The target is a thioredoxin domain-containing protein from Flavobacterium, possibly represented here by a single domain. Its binding site combines a helical face with neighbouring strands and loops, and the binder set against it is an 81-residue minibinder.

Target sequence: MIKLIWLFLLFFNSALFSQEHLRVNRQAPKINITDWIANIPADKNLENKYIVLEFWATWCKVCLESLIHLNNIQEKFNLKNLYFISITDEKVHDVKRILKKVNFKSIVVSDQKKLTQIAFGNKSGNMQLPITILIDNNGVLKWVGVPSLLTEQIIQDLVANKLAPYSMYDKHN

Starting binder: PSFRRLFRRALRLAERMAEENGVTSMRDKMEAYMIVNRLMQDFSRGNPDYFDDDFDDDEEEREIRRELRRRLREFFRRRRQ

Predicted structure:
């Protein structure tokens, strides 16, 4: 009787173990891309790249306004191993409609399978847009925040491997 | 007045109120900006066309700024005690 309860507790603990997705100073989840839409790089291998990952959607007005700031930051950098990636989960046609009206300097991609959005979601699995995530060239997640607080200095610290880890999801930082 | 102008003004208000409340940490600045983002995203659901400038800016802007001040004051009070 007691042995069966202990076995059930082990199964429950394993099944509930996946609720924390974003931890700074740990390997970032895999970035899954189903479609490369604009500003497509010749080198699509994301390994060993510094990545500025922006989650957005065509219906997210705050995301579209934040893009102006992100473009201004990106224009200050000319590094082949630094990728600015704007990722959504929408259909290519819907994204291309927005691209006719809004200028993205970043690599524009979609994961229509939503695997990336799920893996990078907060503890509840919901993601409130926009979110900017910085990943170093070893695939380590260094920074989670809103794009309005991203600065040129933060990106300089990322690519120099000097960025202090930060996440807006960490209550005790 | 466009959504761009309204959003920029909301960010400036949040930054000013953070300074007035002596906020120095990235965490507190980030939470204040998350409050702005949530409020502006909720507002934009009532006006879904990003390129549509045909809303009543004066009254809606005053309501948004009033609600933003209320949420930010509540947040900063809780941070102090």
């Amino acid at each position: 009787m007691i042995k069966l309860i202990w076995l059930f507790l082990l199964f429950f603990n394993s099944a509930l173990f996946s609720q924390e997705h974003l931890r700074v100073n740990r390997q970032a989840p895999k970035i899954n891309i189903t479609d490369w839409i604009a500003n497509i790089p010749a080198d699509k291998n994301l390994e060993n790249k510094y990545i500025v990952l922006e989650f957005w959607a065509t219906w997210c007005k705050v995301c579209l306004e934040s893009l102006i700031h992100l473009n201004n930051i990106q224009e200050k950098f000319n590094l082949k191993n630094l990728y600015f990636i704007s990722i959504t989960d929408e259909k290519v046609h819907d994204v291309k409609r927005i691209l006719k009206k809004v200028n993205f300097k970043s690599i524009v991609v979609s994961d229509q399978k939503k695997l990336t959005q799920i893996a990078f979601g907060n503890k509840s699995g919901n993601m409130q847009l926009p979110i900017t995530i910085l990943i170093d060239n070893n695939g380590v997640l260094k920074w989670v925040g809103v794009p309005s607080l991203l600065t040129e200095q933060i990106i300089q610290d990322l690519v120099a491997n000097k960025l202090a880890p930060y996440s807006m999801y960490d209550k005790h930082n | 007045p466009s959504f761009r102008r309204l959003f920029r003004r909301a960010l400036r208000l949040a930054e000013r109120m953070a300074e007035e409340n002596g906020v120095t940490s990235m965490r507190d600045k980030m939470e204040a900006y998350m409050i702005v983002n949530r409020l502006m995203q909720d507002f934009s659901r009532g006006n879904p066309d990003y390129f549509d400038d045909d809303f009543d800016d004066d009254e809606e802007e005053r309501e948004i700024r009033r609600e933003l001040r209320r949420r930010l004051r509540e947040f900063f009070r809780r941070r102090r005690q």

The binder's first helix lies against the target's K61, V62 and E65, its second reaches across to L149, Y166 and M168, and the following loop approaches K101 and V102. All structures and binding changes described here are computational predictions, not observations. Each round makes substitutions in the binder and is compared with the reference, the best design so far.

## Round 1: M26 and F76

M26->Q/F76->L changes a second-helix methionine resting on the target's Y166 and a third-helix residue outside the interface. The pair is predicted to be severely damaging. Q26 makes no lasting contact, and the binder's M30 loses the target's G145, V146 and M168. A polar amide may suit the aromatic ring poorly, although L76 could also disturb the binder's fold.

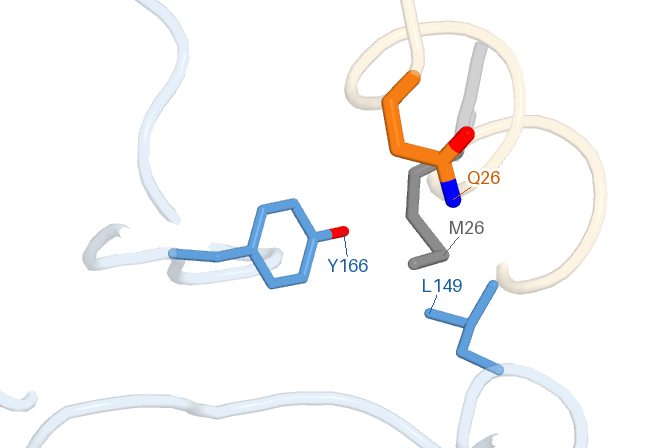
M26->Q beside the target's L149 and Y166, with old side chains gray, new ones orange and target residues blue. The close-ups each come from a single predicted structure, whose polar contacts are dashed; the text counts only contacts that most of the models share.

## Round 2: R4 and R27

In R4->S/R27->H, the first arginine forms a salt bridge with the target's E65 and touches I68, while the second lies along D170, K171 and N173. The model predicts no appreciable change, and the reference stands. S4 hydrogen-bonds to E65, H27 touches only N173, and the binder's R38 gains a hydrogen bond to the target's Q128. These bonds may offset the lost contacts.

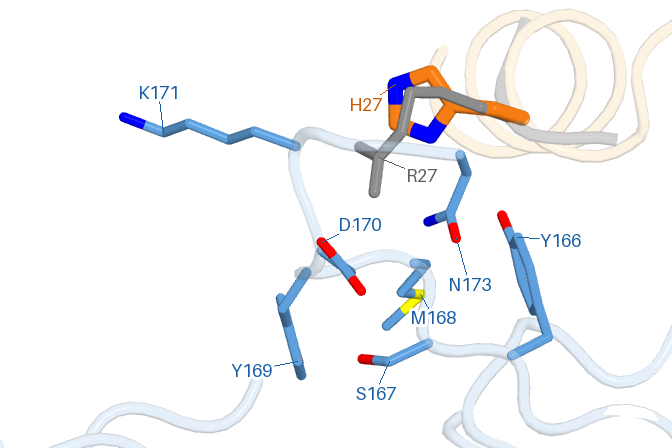
R27->H with the target's Y166 through K171 and N173.

## Round 3: N37 and Q41

N37->D/Q41->R places charges on two second-helix residues that touch the target's V62, with Q41 also reaching C60. This is predicted to be highly damaging, and the binder cannot be placed reliably. One plausible cause is the cost of burying charge against a nonpolar valine.

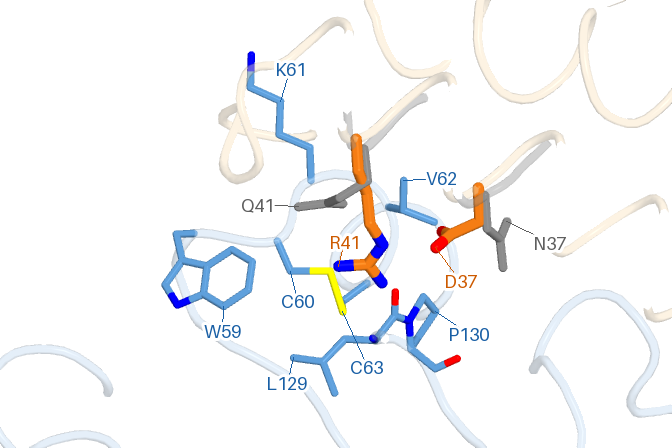
N37->D/Q41->R, overlaid on the earlier pose, near the target's W59 through C63, L129 and P130.

## Round 4: F3, Q41 and F51

F3->Y/Q41->V/F51->Q alters three sites: F3 covers the target's K61, V62 and E65, Q41 meets C60 and V62, and F51, in the binder's loop, rests on K101 and V102. Severe damage is predicted, with no dependable binding geometry. Added polarity at either phenylalanine could be responsible, as could the shorter, branched valine.

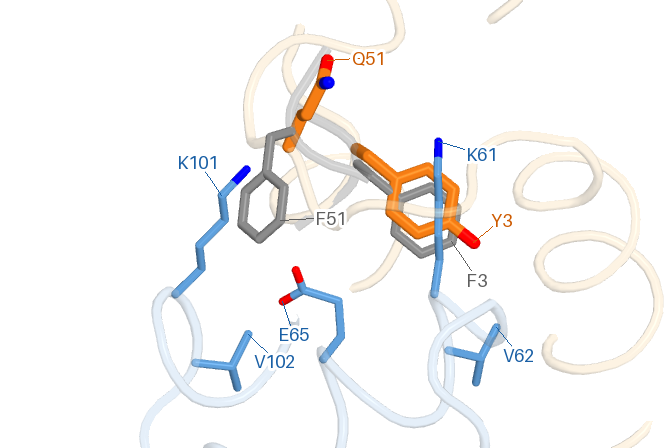
F3->Y/F51->Q, superposed on the earlier pose, with the target's K61, V62, E65, K101 and V102.

## Round 5: F7, K29 and Q41

F7->Y/K29->L/Q41->N involves residues touching, respectively, the target's V62 and E65, its L149, and its C60 and V62. The combination is predicted to be advantageous and becomes the reference. Y7 and L29 keep their partners, while N41 retains V62 and hydrogen-bonds to the target's L129 backbone. The binder's R38 also bonds to the target's Q128. Leucine is a natural match for L149, and the shorter amide may fit its backbone partner well, but their contributions cannot be separated.

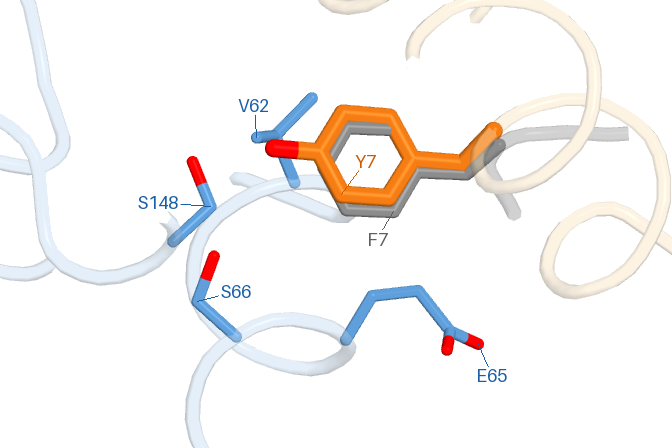
F7->Y beside the target's V62, E65, S66 and S148.

## Round 6: S25 and M30

S25->D/M30->H pairs a loop serine that has no steady partner with a methionine nestled among the target's W143, G145, V146, L149, Y166 and M168. Both are predicted to be tolerated together, without gain, and are not retained. H30 keeps these neighbours and hydrogen-bonds to Y166 and the V146 backbone, which may repay the cost of burying a polar ring. D25 only grazes the target's H172.

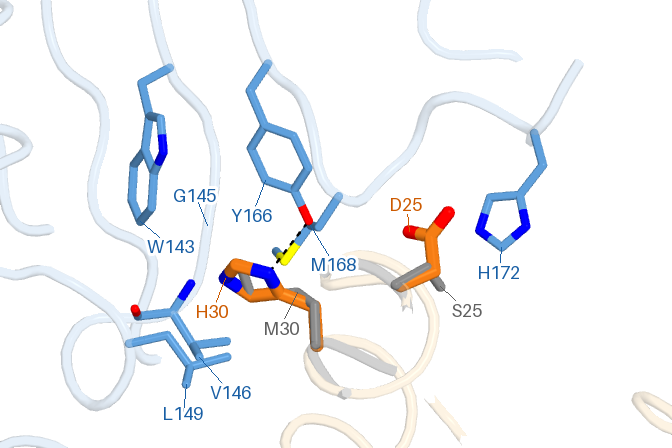
M30->H/S25->D with the target's W143, G145, V146, L149, Y166, M168 and H172.

## Round 7: R8, S25 and M30

R8->Q/S25->D/M30->H repeats that pair and also replaces a first-helix arginine with no stable target contact. Predicted binding again matches the reference, which stays. H30 makes the same hydrogen bonds, and neither Q8 nor D25 engages the target, so position 8 appears to matter little.

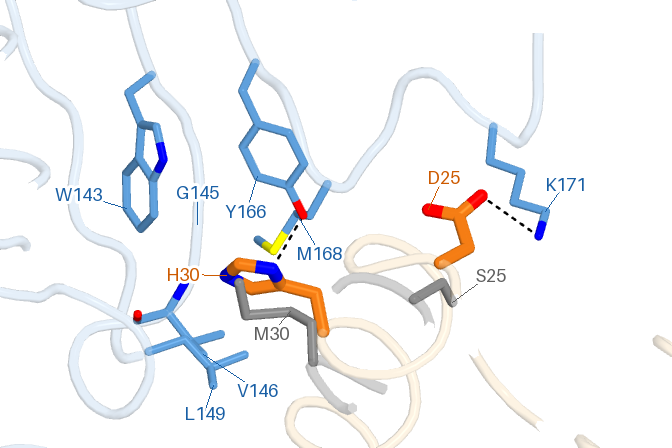
M30->H/S25->D with the target's W143, G145, V146, L149, Y166, M168 and K171.

## Round 8: F3, R4 and F51

F3->Q/R4->L/F51->A replaces the ring over the target's K61, V62 and E65, the arginine paired with E65, and the ring near K101 and V102. The result is predicted to be strongly damaging. Q3 and A51 scarcely reach the target, and L4 touches E65 and I68 without a salt bridge. Since round 2 gives up that bridge at no net cost, the missing rings are the likelier cause.

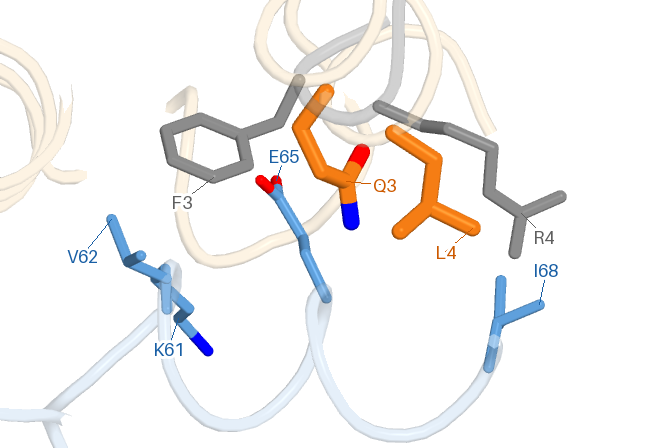
F3->Q/R4->L beside the target's K61, V62, E65 and I68.

## Round 9: R27 and M30

R27->Q/M30->Q changes the arginine now contacting the target's K171 backbone and N173, together with the methionine in the W143 and Y166 pocket. The prediction is neutral, leaving the reference in place. Q27 hydrogen-bonds to the target's Y166, N173 and M168 backbone, while Q30 loses W143 but bonds to the V146 backbone. Polar bonds seem to compensate for reduced packing.

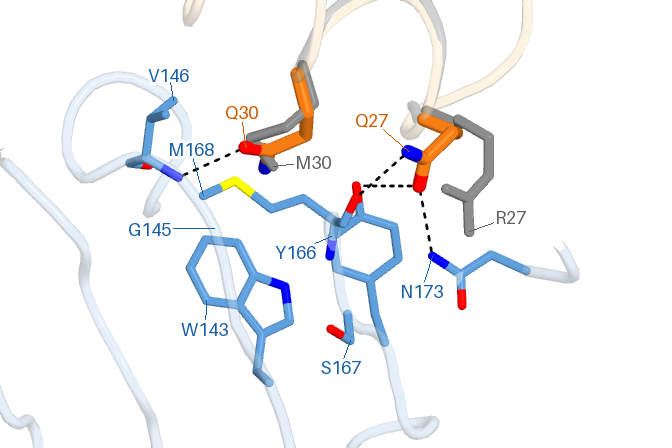
R27->Q/M30->Q with the target's W143, G145, V146, Y166, S167, M168 and N173.

## Round 10: R27, R38 and N41

R27->H/R38->E/N41->Q acts on second-helix residues hydrogen-bonded to the target's K171 backbone, Q128 and L129 backbone, respectively. The set is predicted to be damaging. H27 bonds to the target's Y166 and N173, but E38 hardly reaches Q128, and Q41 trades the L129 backbone for that of V62. Withdrawal from the target's Q128 and L129 loop may explain the decline.

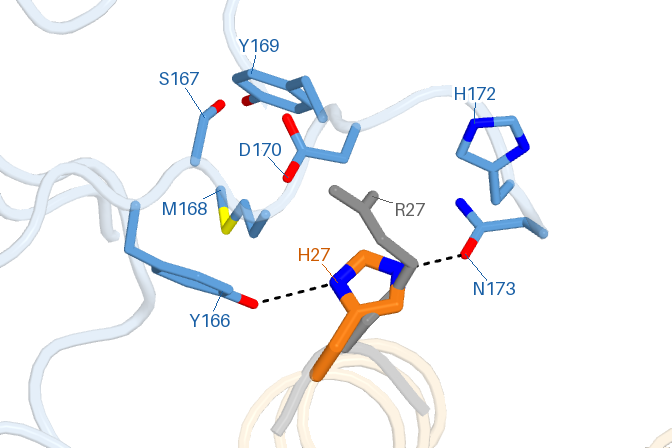
R27->H near the target's Y166 through D170, H172 and N173.

## Round 11: Y7 and D52

Y7->R/D52->K replaces the ring against the target's V62 and E65 and a loop aspartate without a steady partner. The model predicts heavy damage. Yet R7 keeps both neighbours and hydrogen-bonds to the target's S66 and S148, while K52 brushes K61. The contacts do not account for the outcome, although burying a charge in place of a ring could be costly.

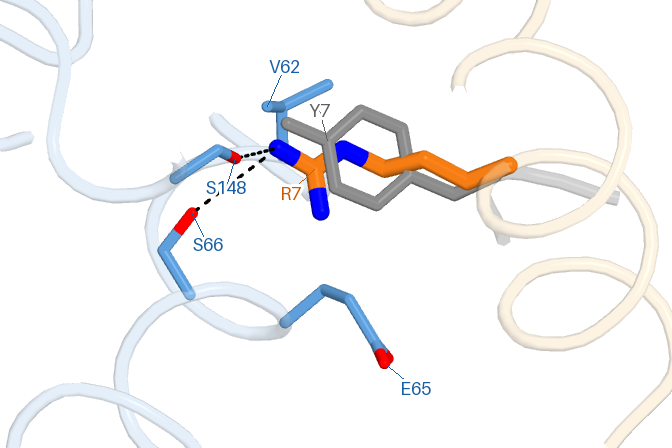
Y7->R beside the target's V62, E65, S66 and S148.

## Round 12: F3 and M34

F3->M/M34->Y changes the phenylalanine on the target's K61, V62 and E65 and a methionine that touches M168 and bonds through its own backbone to Q128. These substitutions are predicted to be very damaging, leaving the binder's placement uncertain. Methionine may poorly mimic a flat ring at position 3, or tyrosine may crowd position 34.

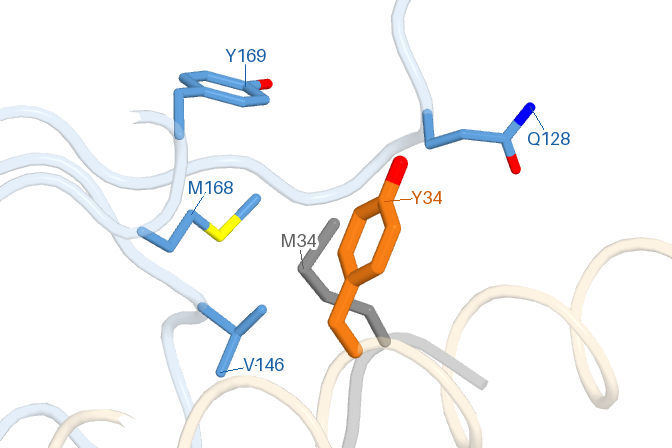
M34->Y with the target's Q128, V146, M168 and Y169.

## Round 13: F3 and Y7

F3->A/Y7->F alters both first-helix rings over the target's V62 and E65. The predicted damage is large, and no trustworthy pose emerges. Because the starting design accommodates F7, suspicion falls mainly on the loss of nonpolar surface at position 3.

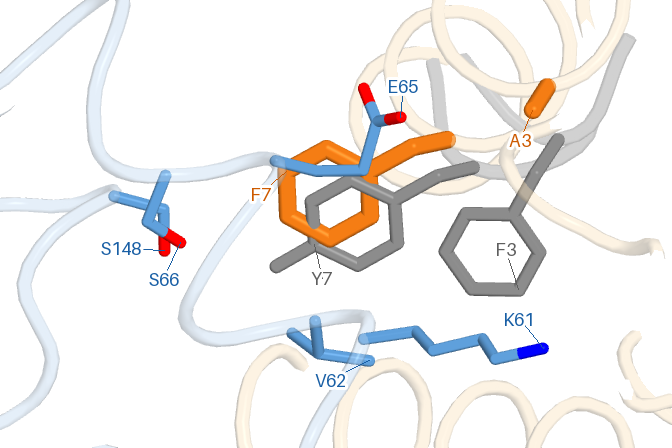
F3->A/Y7->F with the target's K61, V62, E65, S66 and S148.

## Round 14: M26, M34 and Y50

M26->Y/M34->I/Y50->E replaces the methionines on the target's Y166 and M168, along with a loop tyrosine that touches K61, L64 and V102 and hydrogen-bonds to E65. The variant is predicted to be damaging and adopts a different pose. Y26 moves to the target's E65, S66 and S148, I34 meets V146 and M168, and E50 disengages. Repulsion between the binder's E50 and the target's E65 may encourage this rearrangement.

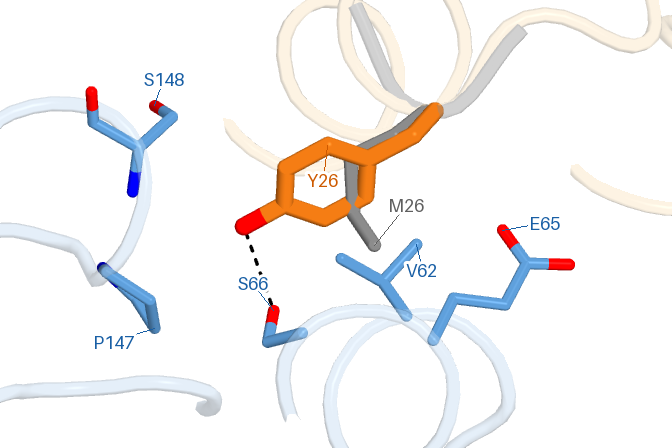
M26->Y, with the old binder laid onto the new pose, near the target's V62, E65, S66, P147 and S148.

## Round 15: R4, Y33 and S44

R4->T/Y33->M/S44->K affects the salt bridge to the target's E65, a ring lying across V146, S148 and L149, and a serine against K61. A severely damaging effect is predicted, and the model settles on no reliable complex. The binder's K44 might repel the target's K61, and M33 may cover its patch less well than a ring.

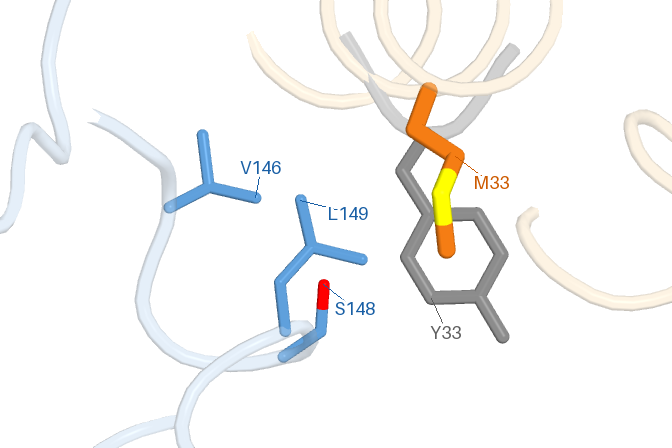
Y33->M beside the target's V146, S148 and L149.

## Round 16: E15 and R27

E15->R/R27->H changes a first-helix glutamate with no persistent contact and the arginine beside the target's K171 and N173. This pair is predicted to be advantageous and is carried forward as the reference. H27 rests on the target's M168 and hydrogen-bonds to Y166 and the D170 backbone, while R15 barely reaches L149. The compact ring may suit this loop, but H27 also appears in neutral and damaging rounds, so it cannot take sole credit.

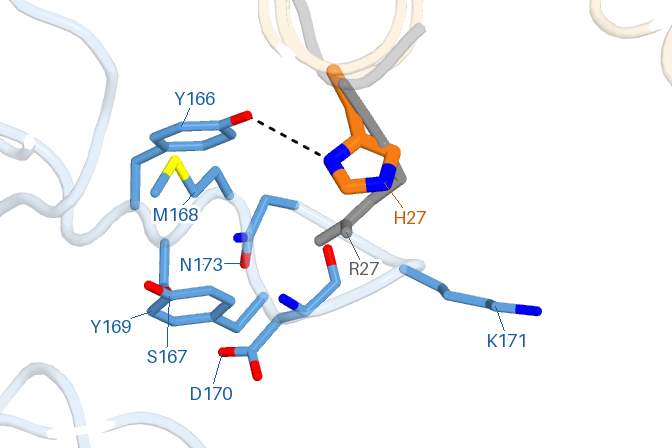
R27->H with the target's Y166 through K171 and N173.

## Round 17: M30, Y33 and F51

M30->L/Y33->H/F51->L replaces the methionine reaching the target's W143, the tyrosine over V146, S148 and L149, and the phenylalanine on I98, K101 and V102. The changes are predicted to be damaging and are dropped. L30 loses W143, H33 hydrogen-bonds to S148 but loses V146, and L51 leaves the interface. Reduced packing is the probable cause, perhaps chiefly at positions 33 and 51, since round 9 tolerates losing the W143 contact.

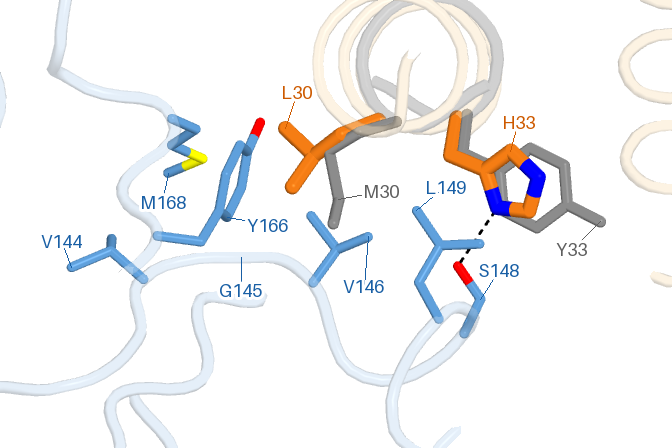
M30->L/Y33->H with the target's V144, G145, V146, S148, L149, Y166 and M168.

The best design is that of round 16, which carries F7->Y/E15->R/R27->H/K29->L/Q41->N. It has a confidently modelled interface and is predicted to bind better than the starting design.

Final binder: PSFRRLYRRALRLARRMAEENGVTSMHDLMEAYMIVNRLMNDFSRGNPDYFDDDFDDDEEEREIRRELRRRLREFFRRRRQ

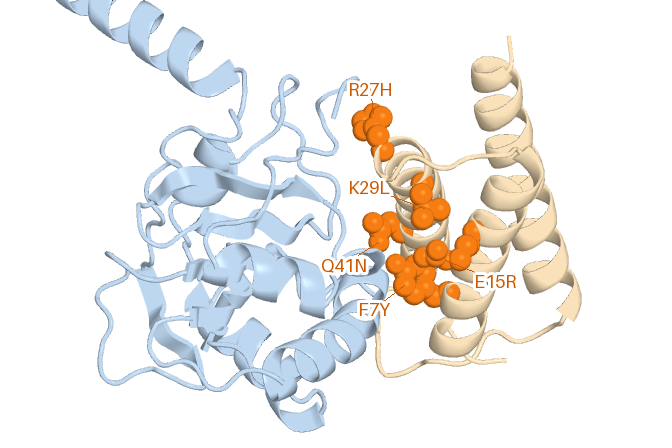
The final complex, with the target pale blue, the binder pale orange and side chains that differ from the start as orange spheres.

On the target's helical face, the predictions favor aromatic cover from binder F3, Y7 and Y50 around K61, V62 and E65, with F51 reaching I98, K101 and V102. Every variant replacing F3 or F51 fares worse, although always alongside other substitutions. Binder position 4 can apparently meet E65 through either a salt bridge or a hydrogen bond.

Along the binder's second helix, the predictions favor M26, L29, M34 and Y33 against the largely nonpolar surface formed by the target's V146, L149, Y166 and M168. Binder position 30 accepts methionine or a polar side chain that bonds to the target's V146 backbone. The best design also places H27 by the target's Y166, R38 by Q128 and a short neutral amide, N41, by the L129 backbone. The changes to avoid, as far as these combined substitutions can show, are removing the interface rings, adding bulk at position 34, and introducing charge against the target's V62 or like charge beside its K61 and E65.